User: Which surface does this 71-residue minibinder cover on its target, a peptidylprolyl isomerase from Imperialibacter?

Target: MLTVQKEHIISLRYTMKDDQGVLLEDRMSGRPVEFLYGSGEILPELEANLSGMVPGDVANLNFSTELGNSLVSYFFEVVVEDVRKATESEIANGRPEGAKENTDCGPECECW

Starting binder: NMERERRKREGYNRLRRDHGRMLLMPRRRRKNKEEMERLFKELGRIYLSPDYDEEAFERKLRELIRLMREQ

Co-folded model of the target and the binder:
């Protein structure tokens, strides 16, 4: 198995909850989130926590920030689904090329 | 009244989801980062308003979603 590292494309699944335990999003099924490790595409704290993981591994993280005038928190459970070597073109572009921009979003869905 | 409060909470949860998504993958939002940040602040303010305007909240939320799609 390949490990999460530079010049690899990582596929993730996750849940996101608020500080009250409300499930804000469940991405454990459907299309995974893909990104190039080391490109700045994802939150640096998550990237650091994923280093060296293999498919099937789980990371838990939380962070707090402002929304409007309030401090809010997010809790993520993240599963590494796949790790593959990036192509030279993907490295140069800084993002995956096989995962096209999602165009099937409904009114409440944001394309990733 | 209870249905109105339900819709209000559901709208806020959608806002929180979109906000959390942006924080998780900030690079994908660089083109409209400042405008999206302003919309998040405004939407949070509208939600907390004693005179909650559901139509204004939903319209602004749809605008935010549109900007996020344009990344």
């Amino acid at each position: 198995m390949l490990t999460v590292q530079k010049e690899h494309i990582i596929s993730l699944r996750y849940t996101m909850k608020d500080d009250q335990g409300v499930l804000l999003e469940d991405r454990m099924s459907g299309r995974p989130v893909e990104f190039l490790y080391g490109s700045g595409e994802i939150l640096p704290e998550l990237e650091a926590n994923l280093s060296g993981m293999v498919p099937g591994d789980v990371a838990n993280l939380n962070f707090s920030t402002e929304l409007g005038n309030s401090l809010v928190s997010y809790f993520f459970e993240v599963v590494v689904e796949d790790v593959r070597k990036a192509t030279e073109s993907e490295i140069a572009n800084g993002r995956p090329e096989g995962a096209k921009e999602n165009t099937d979003c409904g009114p409440e869905c944001e394309c990733w | 009244n209870m249905e109105r409060e339900r819709r209000k909470r559901e709208g806020y949860n959608r806002l929180r989801r979109d906000h959390g998504r942006m924080l998780l993958m900030p690079r994908r939002r660089r083109k409209n980062k400042e405008e999206m940040e302003r919309l998040f602040k405004e939407l949070g303010r509208i939600y907390l308003s004693p005179d909650y305007d559901e139509e204004a909240f939903e319209r602004k939320l749809r605008e935010l979603i549109r900007l996020m799609r344009e990344q």

Advisor: It covers a face built mostly of strands, where the target's Y14, M16, F63, Y74 and F76 form a hydrophobic patch, bordered by the acidic D18, E25 and E41. The binder's first helix lies across this face, the following loop runs past the target's E41 and I42, and the second helix reaches the target's L67 and G68. All structures and outcomes here come from computation, not from laboratory measurement. Each mutant is compared with the template, meaning the best design so far.

User: What does R21->P do?

Advisor: It comes out far behind in the prediction. The binder's R21, in the first helix, forms a salt bridge with the target's E25 and rests against W112. With proline, no reliable placement of the binder emerges. Proline removes the charge and lacks the backbone NH a helix needs, so both probably matter.

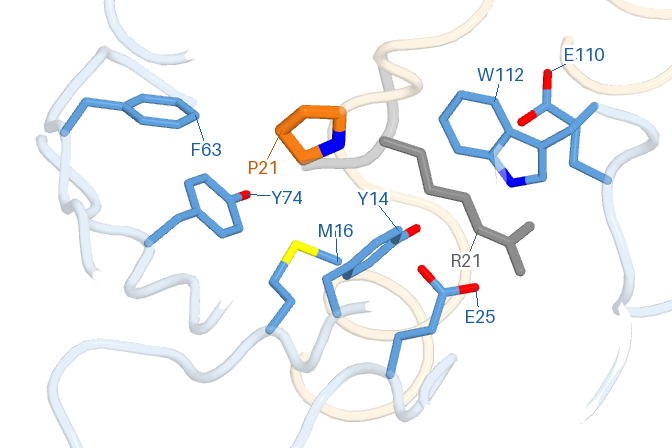
R21->P laid onto the template's pose, with the old side chain gray, the new one orange and target residues, including E25 and W112, blue. Throughout, dashed lines are the polar contacts of just the one model drawn; only those that persist from model to model count as bonds in the text.

User: And G20->L, next door?

Advisor: This mutant is a much poorer predicted binder. The binder's G20 only grazes the target's M16, Y74 and F76, and the leucine version has no dependable pose. The helix likely sits too close to the target here to admit a bulky side chain.

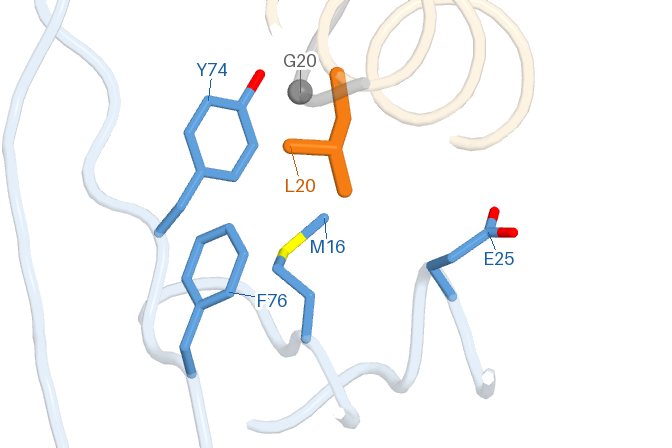
G20->L with the target's M16, Y74 and F76.

User: How does R16->K fare?

Advisor: It comes out far ahead in the prediction and becomes the template. In the first helix, arginine lies against the target's L24, V72 and Y74, hydrogen bonding to Y74 and the S73 backbone. Lysine gives up those bonds, stays against L24 and Y74, and forms a salt bridge with the target's D18. That charge pairing may explain the gain, though the binder's L15 also picks up the target's L67.

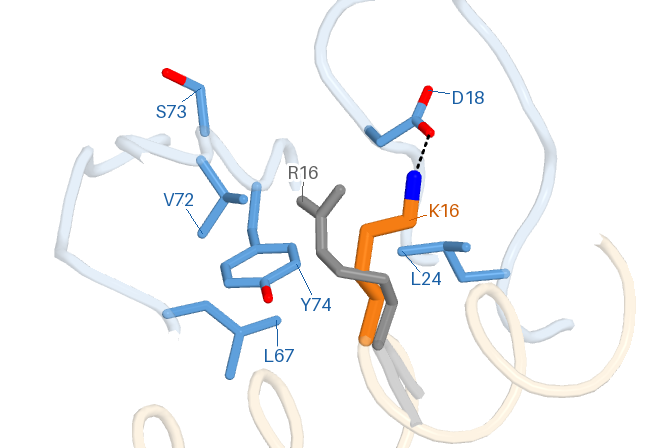
R16->K with the target's D18, L24 and Y74.

User: What about K41->H?

Advisor: The prediction is about level, so the template stays. The binder's K41, in the second helix, just brushes the target's G68. Histidine meets the target's E66 and G68 and bonds to the G68 backbone, but these added contacts bring no clear benefit.

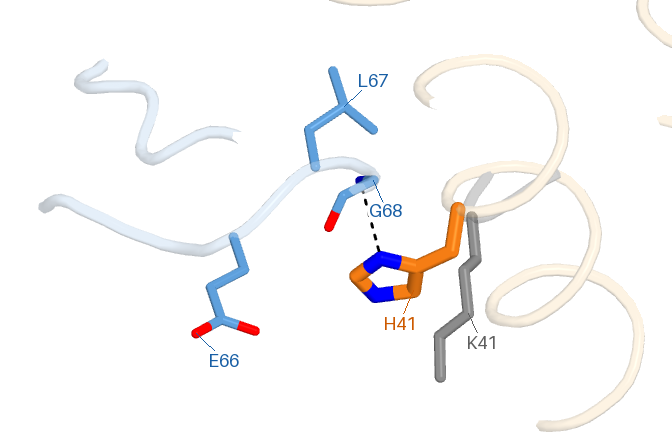
K41->H with the target's E66, L67 and G68.

User: What happens with L24->Y on the binder?

Advisor: It falls far behind in the prediction. This leucine, at the end of the first helix, nestles against the target's Y14, L46 and F76 and makes a backbone-to-backbone hydrogen bond with L43. Tyrosine loses that bond and shifts toward the target's F63 and Y74, which the binder's L23 no longer touches. The larger ring seems to displace its neighbor.

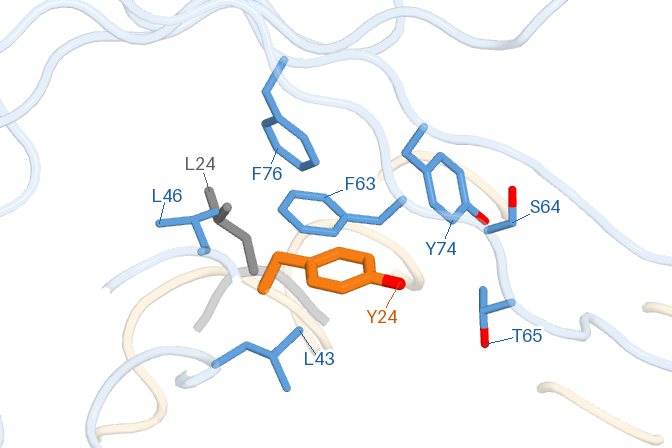
L24->Y with the target's L43, F63, Y74 and F76.

User: And H19->F?

Advisor: The result is a far poorer predicted binder. The binder's H19, in the first helix, touches the target's L67 and Y74 and hydrogen bonds to Y74. Phenylalanine contacts the target's T65 and L67 but cannot make such a bond, and the binder's K16 and L23 also stop packing against Y74. A ring alone is apparently not enough.

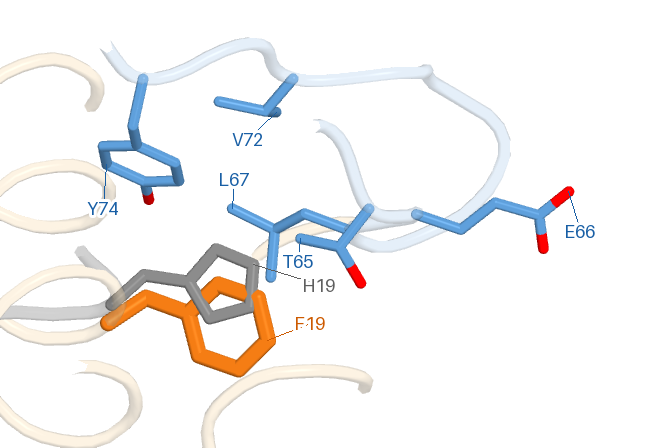
H19->F with the target's T65, L67 and Y74.

User: How does N13->Y compare?

Advisor: The prediction puts it far behind. The binder's N13, in the first helix, rests on the target's L24. Tyrosine adds the target's V22 and bonds to the backbone of its L23 and L24. However, the binder's R17 loses the target's E25, and the binder's L23 loses F63, so the local gain may unseat the rest of the helix.

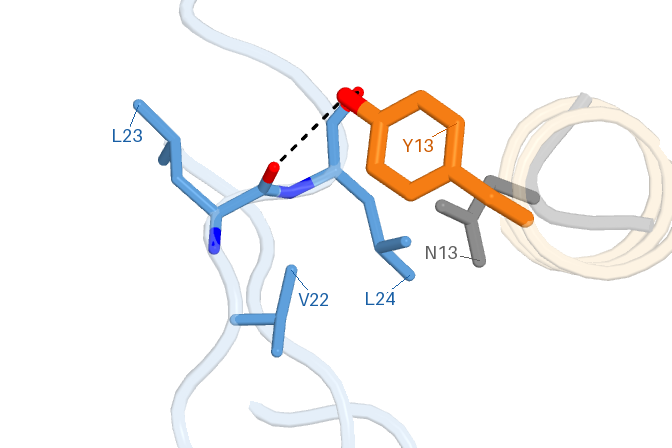
N13->Y with the target's V22, L23 and L24.

User: What does M25->N do?

Advisor: It makes a much poorer predicted binder. The binder's M25, in the loop, lies against the target's V33 and I42. Asparagine touches the target's W112 instead, and the backbone bond between binder L24 and target L43 disappears. A short polar side chain probably holds this greasy spot less well.

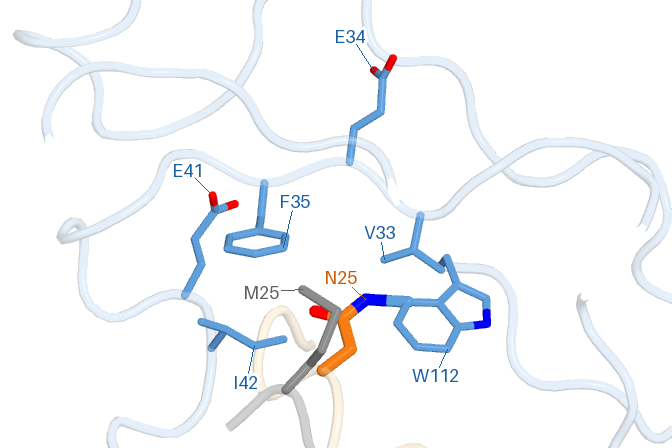
M25->N with the target's V33, I42 and W112.

User: What about H19->R?

Advisor: It roughly ties in the prediction, and the template keeps histidine. Arginine trades the hydrogen bond to the target's Y74 for one to the E66 backbone, while lying against T65 and L67. The backbones of binder K16 and G20 now bond to Y74. Set beside phenylalanine, this suggests that the position needs a hydrogen bond donor.

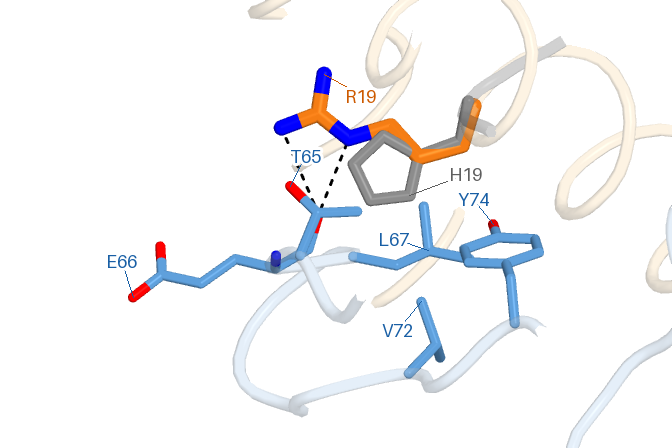
H19->R with the target's T65, E66, L67 and Y74.

User: And H19->D?

Advisor: That mutant lands far behind in the prediction. It has no trustworthy pose, so its contacts cannot be read. Aspartate is short, negative and a poor donor, and plausibly cannot replace histidine against the target's L67 and Y74.

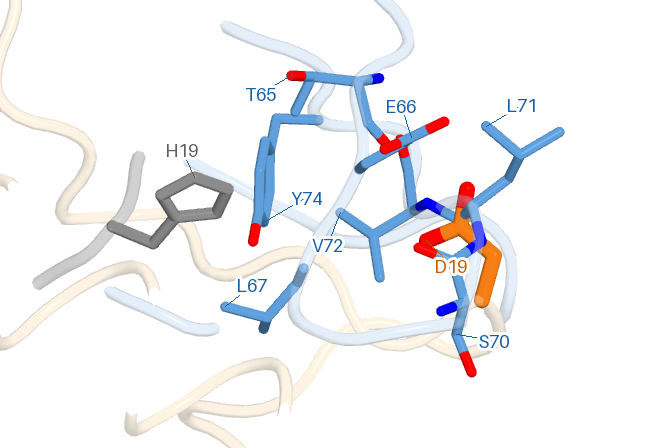
H19->D laid onto the template's pose, with the target's E66, L67 and Y74.

User: How does R27->V on the binder fare?

Advisor: It is a poorer predicted binder. This loop arginine lies along the target's E41, and their backbones share a hydrogen bond. Valine hardly reaches E41 and loses the bond, which likely loosens the loop's hold.

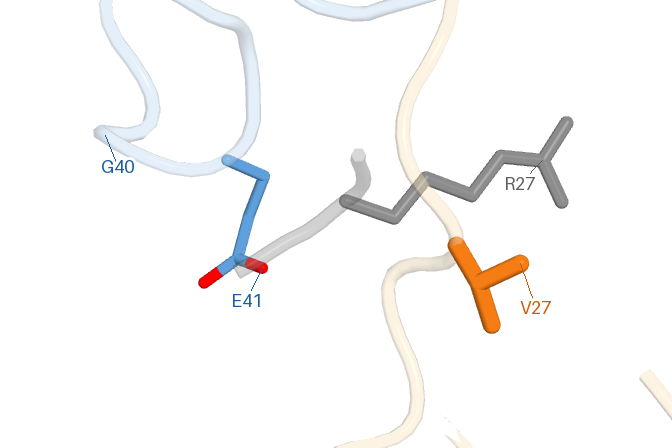
R27->V with the target's G40 and E41.

User: What happens with L15->F?

Advisor: It comes out far behind in the prediction. Either side chain reaches the target's L67 from the first helix, but with phenylalanine the binder's Y12 and F40 both lose L67. The ring may crowd a contact that these residues otherwise share.

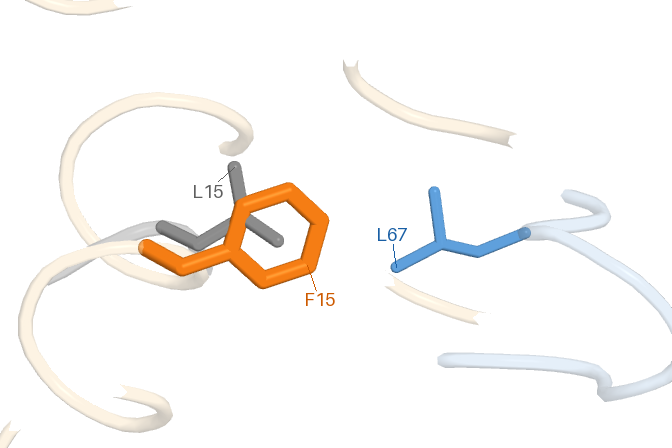
L15->F with the target's L67.

User: And P26->R?

Advisor: The prediction places it behind the template. The binder's P26 sits on the target's I42. Arginine leaves I42 for the target's P44 and makes a backbone bond with E41. That apparently does not repay the lost packing, or the stiffness proline gives a loop.

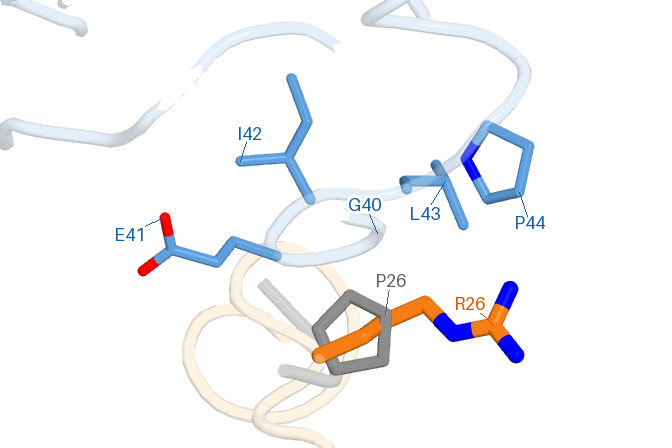
P26->R with the target's E41, I42 and P44.

User: What does L48->E do?

Advisor: It gives a better predicted binder and joins K16 in the template. The binder's L48, in the second helix, scarcely meets the target's S70. Glutamate hydrogen bonds to the backbone of the target's N69 and S70 and to the S70 side chain. A carboxylate probably suits this polar edge because it accepts bonds that leucine cannot.

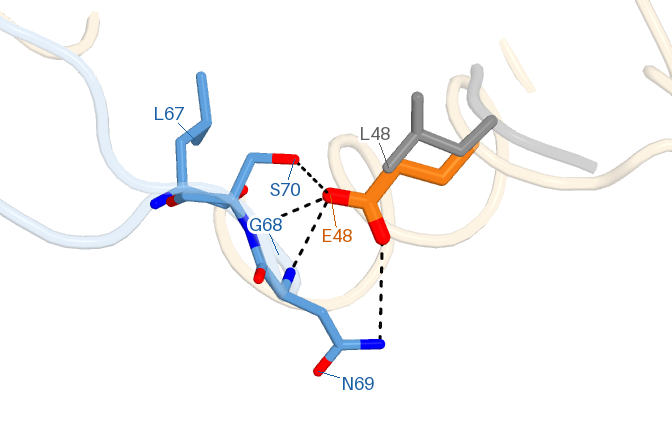
L48->E with the target's N69 and S70.

User: How does L15->F fare on this template?

Advisor: Again it is a far poorer predicted binder. Phenylalanine keeps leucine's contact with the target's L67, but the binder's Y12 loses it, and the binder's R27 loses its backbone bond to the target's E41. The repeated loss at Y12 supports the idea of crowding.

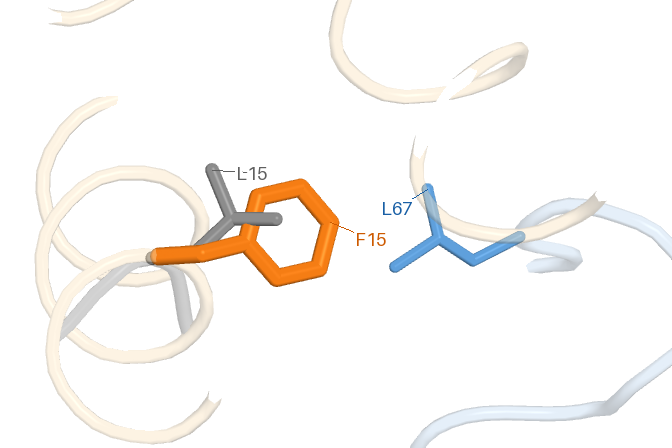
L15->F with the target's L67 drawn alongside.

User: What about R29->Y?

Advisor: It comes out ahead in the prediction and is carried forward. The binder's R29, in the loop, bonds to the backbone of the target's N93 and G94 but sits near the target's positive R95. Tyrosine has no lasting target contact, so relief of charge repulsion may be the benefit. Elsewhere, the binder's R17 switches its salt bridge from the target's E110 to E108, and the binder's R28 gains the target's E41 as M25 loses I42.

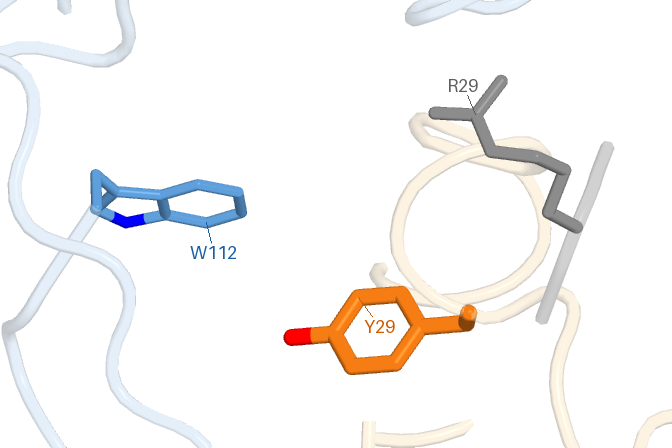
R29->Y, with the old binder laid onto the new pose, and the target's W112.

User: And K16->R?

Advisor: The prediction is essentially unchanged, so lysine stays. Here arginine, like lysine, touches the target's L24 and Y74 and forms the salt bridge with D18, which it lacks in the starting design. This suggests that reaching D18 matters more than which basic residue does it.

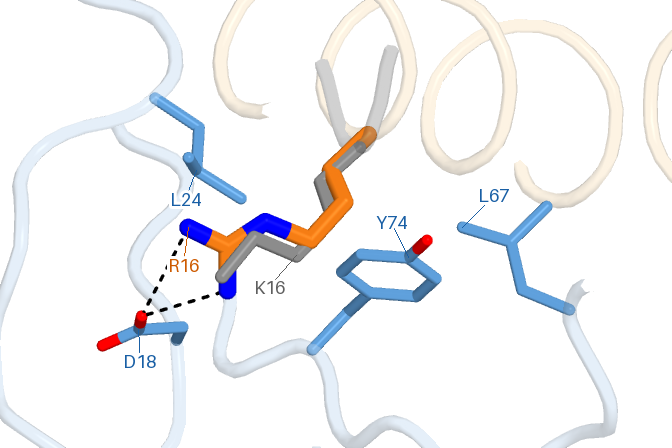
K16->R with the target's D18, L24 and Y74.

User: Which design is best overall, and what does this target want?

Advisor: The best carries R16->K + R29->Y + L48->E and is a far better predicted binder than the start.

Its sequence: NMERERRKREGYNRLKRDHGRMLLMPRRYRKNKEEMERLFKELGRIYESPDYDEEAFERKLRELIRLMREQ

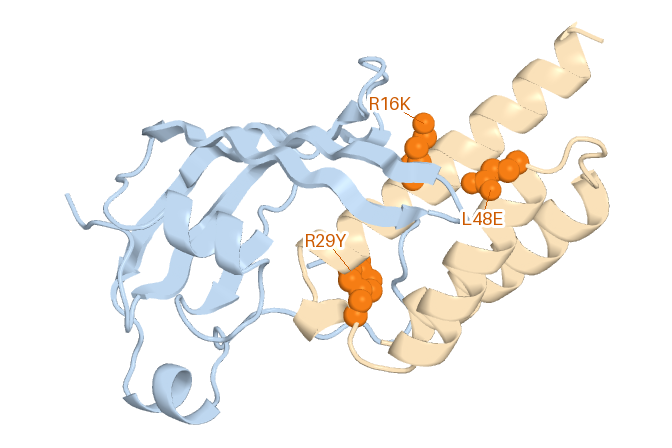
The whole final complex, with the target pale blue, the binder pale orange and the side chains of R16->K + R29->Y + L48->E as orange spheres.

The predictions favor a closely fitted first helix. On the binder, that means tiny G20 over the hydrophobic patch, L23 against the target's F63, L24 against Y14 and F76, and L15 sharing the target's L67 with binder Y12 and F40. In the binder's loop, M25, P26 and R27 are each preferred to the replacement tried.

Around that core, they favor matched polar groups: a basic residue at binder position 16 that reaches the target's D18, a donor such as histidine or arginine at 19, R21 paired with the target's E25, and glutamate at 48 for the target's N69 and S70. At binder position 29, near the target's R95, uncharged tyrosine is preferred to arginine.

They disfavor proline at binder position 21, leucine at 20, aromatic bulk at 13, 15 or 24, and phenylalanine or aspartate at 19. Added contacts seem to help only when the helix stays well seated.